# A minibinder interface on a Bordetella DUF7716 domain-containing protein

A phenylalanine set among aspartates in a loop was the most distinctive residue of the site on the target, a DUF7716 domain-containing protein from Bordetella. A 71-residue minibinder faced this site mainly through its first helix and a later loop. Every structure and outcome described here was computed, and none rests on a binding measurement.

Target sequence: MVQLEIGKFYPIEELISLVRAGADRDVVYSLYAHSGAESAYGGMLLFVGHTGDVEDDAEIPPEIVTRAGLAYFYNADQFQDVVDLAYNQKPDASTQEVINCLNHYAEKDDFLDLV

Starting binder: SRRLFNLAANFMVYYFRRNGVEIDKETAERILREDPELYARIAEAIHERKITEKEFGEIFGEALEEVAAAQ

Computed backbone of the complex, before any changes:
Amino acid sequence: MVQLEIGKFYPIEELISLVRAGADRDVVYSLYAHSGAESAYGGMLLFVGHTGDVEDDAEIPPEIVTRAGLAYFYNADQFQDVVDLAYNQKPDASTQEVINCLNHYAEKDDFLDLV
Amino acid sequence: SRRLFNLAANFMVYYFRRNGVEIDKETAERILREDPELYARIAEAIHERKITEKEFGEIFGEALEEVAAAQ
């Protein structure tokens, strides 16, 4: 099973698949998007980075995020739970339906019913 | 934390709604504040990513029946 890696960009579809498969368990991360992104969409690239912590290492995520023109987009815990709940509701949910759940939760602070 | 408490309340509203019992967010929050054991159980499930209908039934079932009977 391919594990989620800190410091990499993923298409949102791939992130949804990795989260569903549990490939992000035991990884502490946050999701960052291009500055100005207001919602998730198909094909969106998300950067998997450290949760605002400053490492002594030269690979400190906040500077990488700032220099790359990225902004905080989604908390990993909320992303994980929305994805998991979407597939618990509807095991054959499309990727677009899961994206709709993510946007609904971000806007409405509520879980979108898929069935 | 505030985020965890908010998630727990949202899961309660979600689960109750799927079982035909409408409660608002404030009511869910009150129930969780008044029942620390219930909150601890759902908080543990969230942390372990065990957020299924079966798990919700085990955690929220008594609260659901109690609210439904009062309506």

## Helix 1 and the surface around target F111

The first trial, R17K, was predicted to bind far more weakly than the starting design. Binder R17 had formed salt bridges with target D110 and D113 and a hydrogen bond to the F111 backbone. Lysine keeps the charge but lacks arginine's broad hydrogen-bonding head, which may explain why the variant could not be placed reliably.

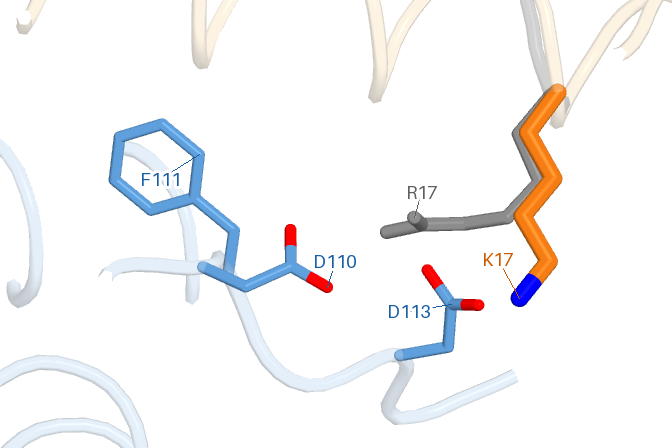
R17K laid onto the earlier pose, with the old side chain gray, the new one orange, and target D110, F111 and D113 blue. Each close-up shows one of several predicted models, with close polar atoms joined by dashes; the text goes by what most predictions agree on, which may be fewer bonds.

Y14R + R18Y came out far behind in the prediction. Binder Y14 had rested against target L85, Q89 and F111, while R18 only grazed the surface. No dependable arrangement emerged, and although losing the ring at 14 is a plausible cause, the swaps were not separated.

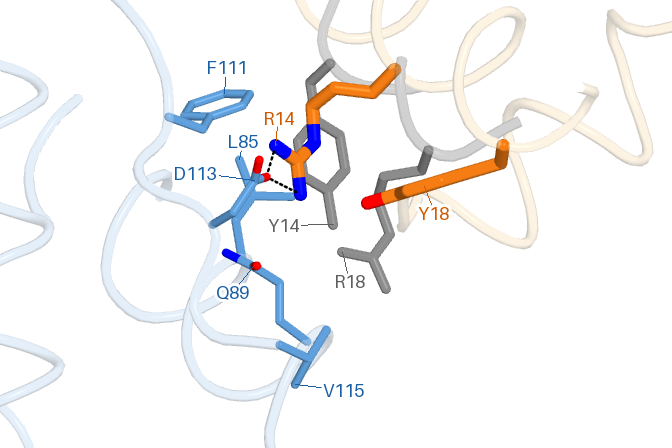
Y14R + R18Y with target L85, Q89, F111, D113 and V115.

F11Y was predicted to bind far more tightly and became the running best. Tyrosine kept the packing against target L85 and F111 but left D81, while binder L7 settled against D81 and F111. A hydroxyl may suit this boundary between nonpolar and acidic surface, though no new hydrogen bond appeared to explain the gain.

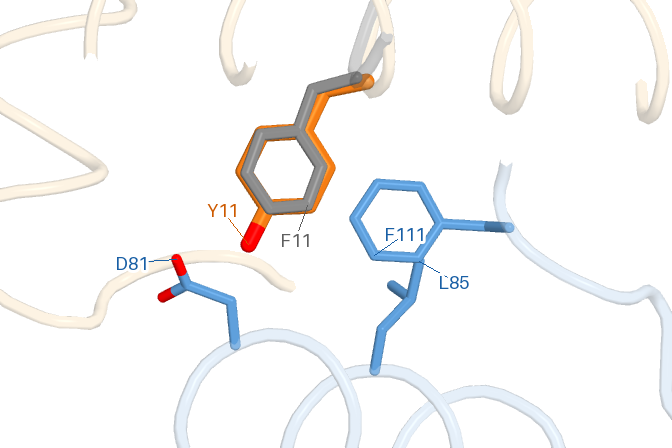
F11Y with target D81, L85 and F111.

R18E was predicted to be strongly deleterious. In the running best, binder R18 had come to pair with target D113 and hydrogen-bond to the V115 backbone. Glutamate probably repelled that aspartate, and the variant found no trustworthy pose.

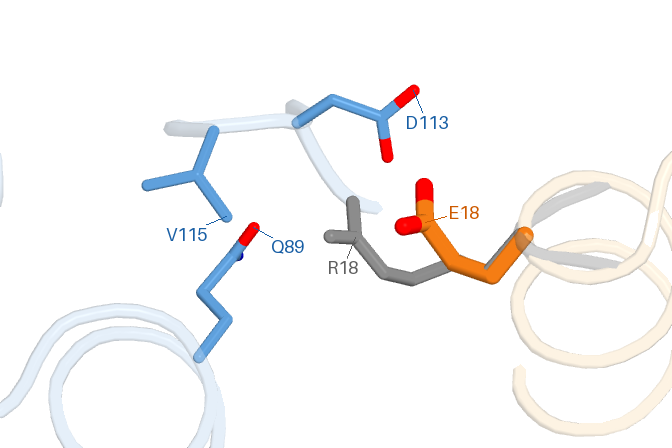
R18E laid onto the earlier pose, with target Q89, D113 and V115.

With Y11K, predicted binding was weaker. The lysine formed a salt bridge with target D81 and still met F111, but lost L85. The charge pair apparently did not repay the loss of aromatic packing.

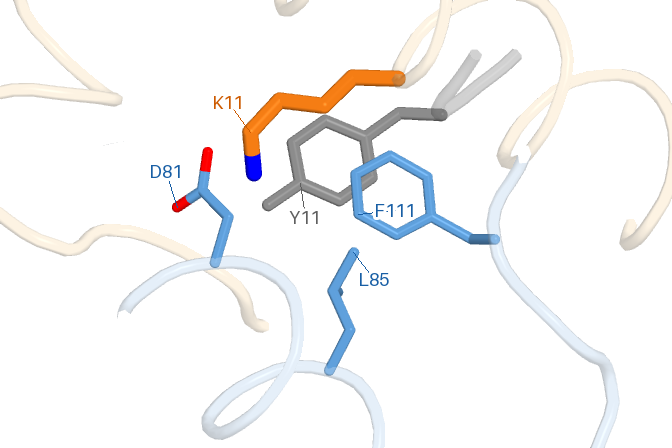
Y11K with target D81, L85 and F111.

## Contacts along the target helix bearing D81

R3Q + I51Q was predicted to be neutral and was not retained. Binder Q3 hydrogen-bonded to target Q78, whereas arginine had only brushed N75 and D77. Binder Q51 exchanged packing against target D84 for a hydrogen bond to D81 and a backbone-mediated one to N88. Such polar contacts may merely have replaced bonds to water.

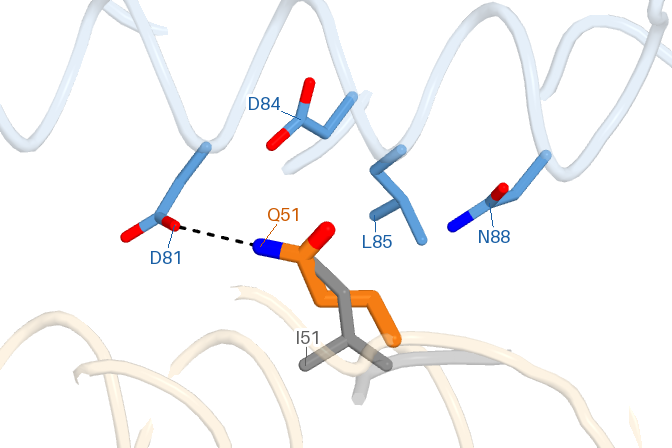
I51Q with target D81, D84, L85 and N88.

V13K + I51T came out level in the prediction, leaving the running best unchanged. Binder K13 paired with target D113, where valine had scarcely reached D110, and T51 gave up the packing against D84. The binder shifted, losing hydrogen bonds from its N6 and N10, so gains and losses may have cancelled.

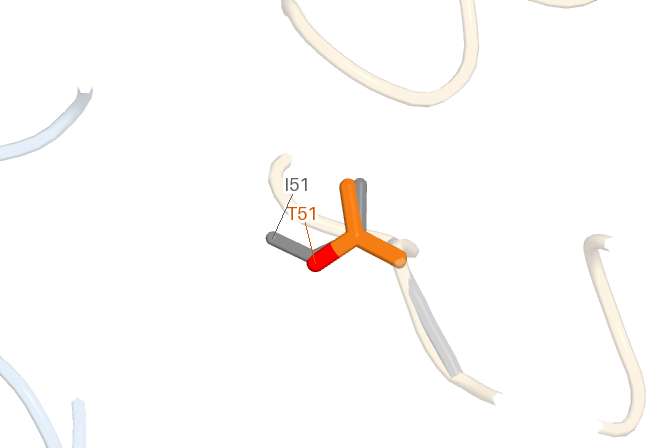
I51T with the old binder laid onto the new pose and no target residue near enough to draw.

L7K + Y11L was predicted to bind more weakly. Binder K7 kept leucine's contacts with target D81 and F111 and added a salt bridge to D81, but L11 no longer reached target L85. This echoed Y11K and suggested that the ring mattered, although either swap could have contributed.

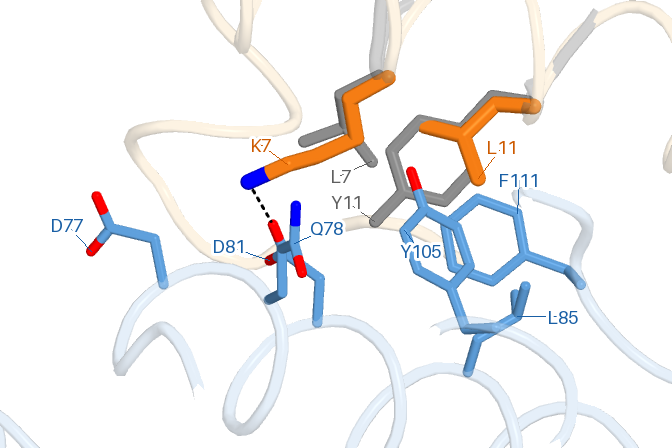
L7K + Y11L with target D77, Q78, D81, L85, Y105 and F111.

## Helix 1 against the acidic loop

R17I fell far behind in the prediction. Isoleucine can reproduce neither arginine's salt bridges to target D110 and D113 nor its bond to the F111 backbone, and the binder's placement became uncertain. Together with R17K, this pointed to a need for arginine itself.

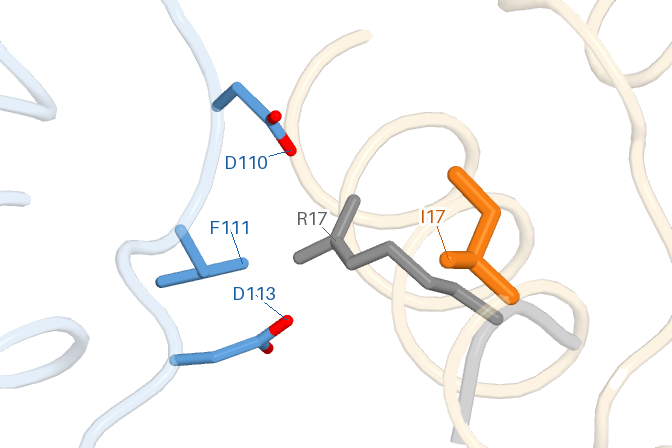
R17I laid onto the earlier pose, with target D110, F111 and D113.

For V13A + R18L, much weaker binding was predicted. Neither new side chain held a stable contact, and the links from binder R18 to target D113 and V115 vanished. Binder Y14 and R17 also lost their hold on target F111, suggesting that the disturbance spread along the helix.

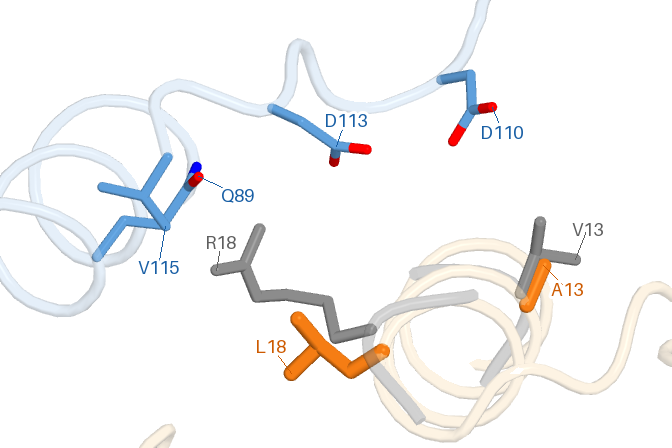
V13A + R18L with target Q89, D110, D113 and V115.

N6R was predicted to be deleterious. Binder N6 had hydrogen-bonded to target D109, whereas arginine found no lasting partner. Despite its complementary charge, it may have been too long for this position.

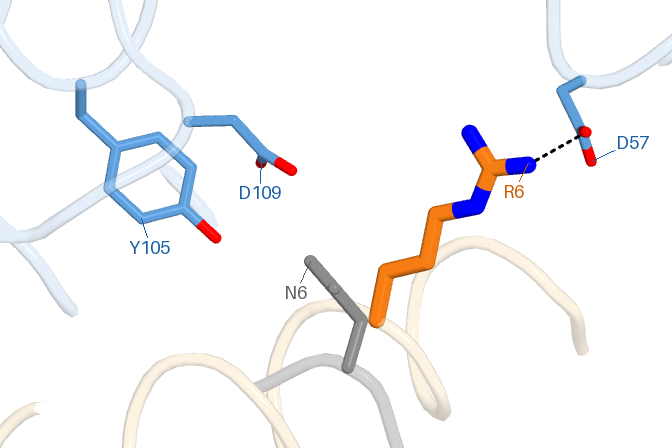
N6R with target D57, Y105 and D109.

Y14F left predicted binding essentially unchanged and was not carried forward. Phenylalanine preserved the packing against target L85 and F111 and added Q89, implying that the tyrosine hydroxyl was dispensable.

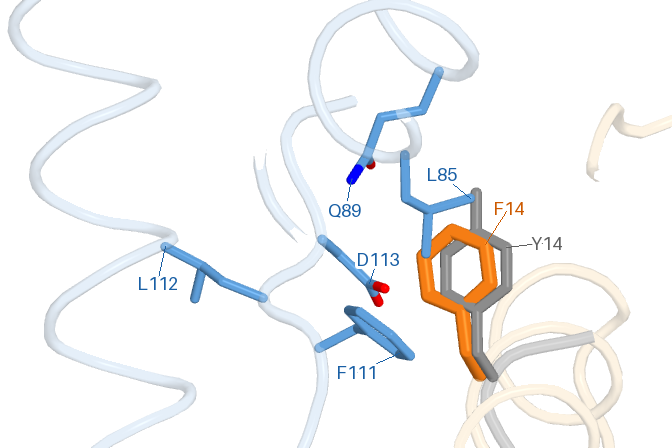
Y14F with target L85, Q89, F111, L112 and D113.

The prediction put N6S + N10G far behind. Binder N10 had hydrogen-bonded to target Y105 and to the side chain and backbone of D109 while lying against F111, and N6 had also engaged D109. The replacements made only glancing contact, and the binder moved. Glycine may additionally have destabilized the helix.

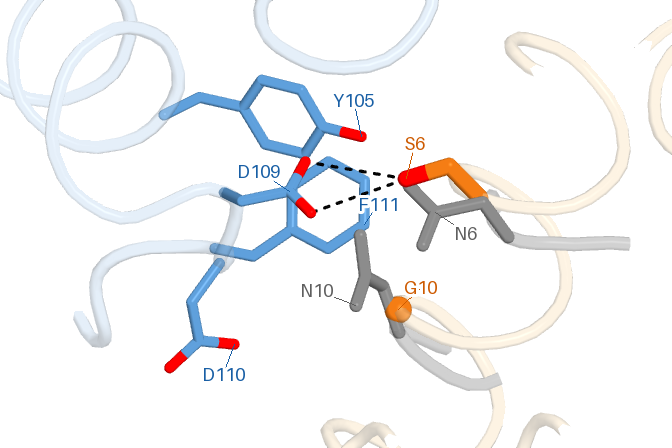
N6S + N10G with target Y105, D109, D110 and F111.

V13K + Y14W came out ahead in the prediction and joined F11Y in the running best. Binder K13 turned a marginal contact with target D110 into a salt bridge. W14 kept the packing against target L85 and F111, reached Q89 and hydrogen-bonded to D113, as an indole NH allows. Binder Y11 also gained a hydrogen bond to target D81. Both swaps looked chemically suitable, but their contributions were not isolated.

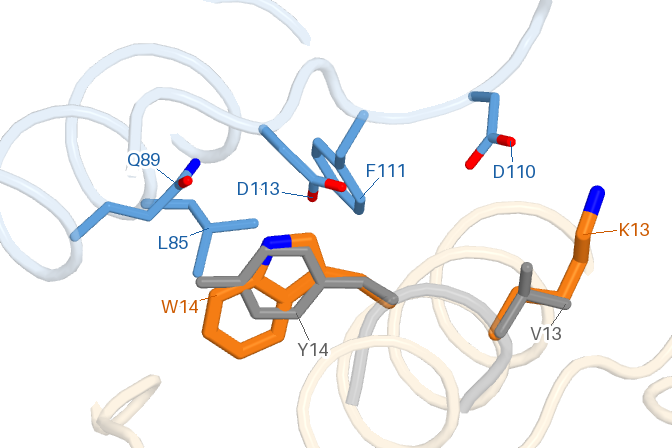
V13K + Y14W with target L85, Q89, D110, F111 and D113.

## The binder loop beside target N88

N6S + I51T was predicted to bind more tightly, and both swaps entered the running best. Binder S6 lost the hydrogen bond to target D109. Binder I51 had by now been lying against target D81, D84 and L85; threonine shed that packing but kept its own backbone bond to N88. Elsewhere, binder L7 reached target Q78. These contacts do not readily explain the gain, although a small polar residue may sit more comfortably beside aspartates.

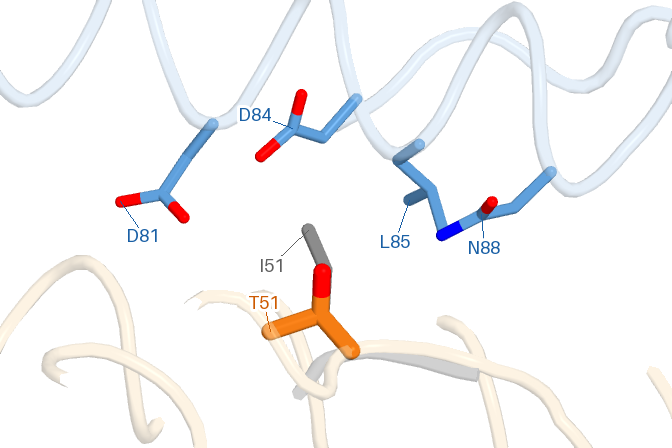
I51T with target D81, D84, L85 and N88.

T51Y was predicted to be strongly deleterious. Tyrosine retained the backbone bond to target N88 and added packing against D84, so the contacts leave the decline unexplained. The loop may accommodate a large ring poorly.

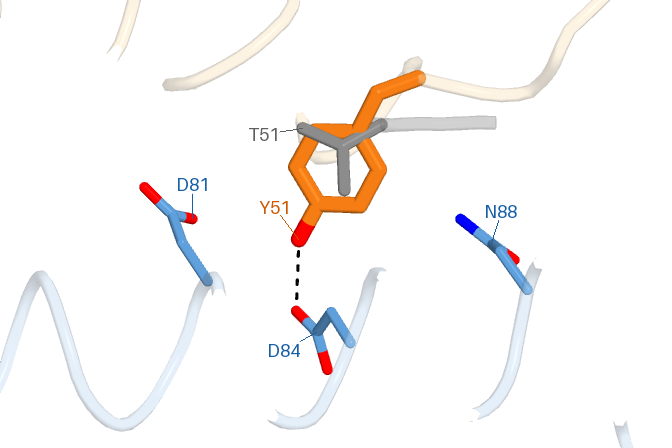
T51Y with target D81, D84 and N88.

## The interface as a whole

The best design overall carried N6S + F11Y + V13K + Y14W + I51T. It came out far ahead of the starting binder in the prediction, with a confidently modelled interface.

Final binder: SRRLFSLAANYMKWYFRRNGVEIDKETAERILREDPELYARIAEAIHERKTTEKEFGEIFGEALEEVAAAQ

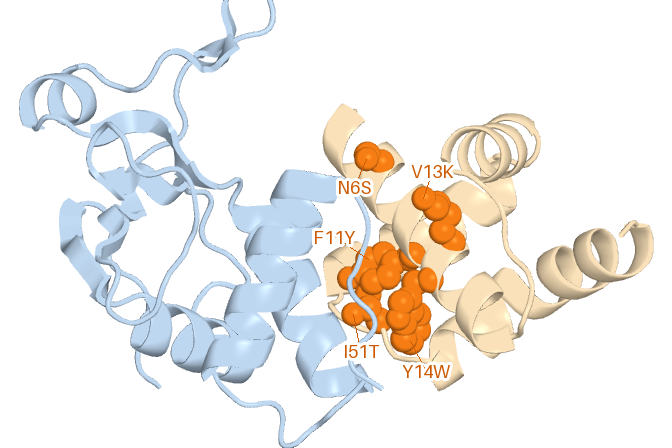
The final complex, with the target pale blue, the binder pale orange and side chains that differ from the start as orange spheres.

The predictions favored a helix that laid aromatic rings over target L85 and F111, with tyrosine at binder position 11 and tryptophan at 14, the latter tested only alongside lysine at 13. Along the acidic loop, they favored arginine at binder positions 17 and 18, and keeping asparagine at 10 to bridge target Y105 and D109. Small polar residues at binder positions 6 and 51 were preferred as a pair in the presence of K13 and W14. Binder L7 supplied further packing, while K25 paired with target D109 and binder R49 with target D24 and D84, though neither of these basic residues was varied.

The predictions disfavored replacing the binder's rings at 11 or 14 with non-aromatic side chains, substituting even lysine for R17, and placing glutamate at 18, arginine at 6 or tyrosine at 51. Pairs containing glycine at 10 or leucine at 18 also fared poorly. Although the site was acidic, added positive charge accompanied a predicted gain only where aromatic packing and the existing hydrogen bonds survived.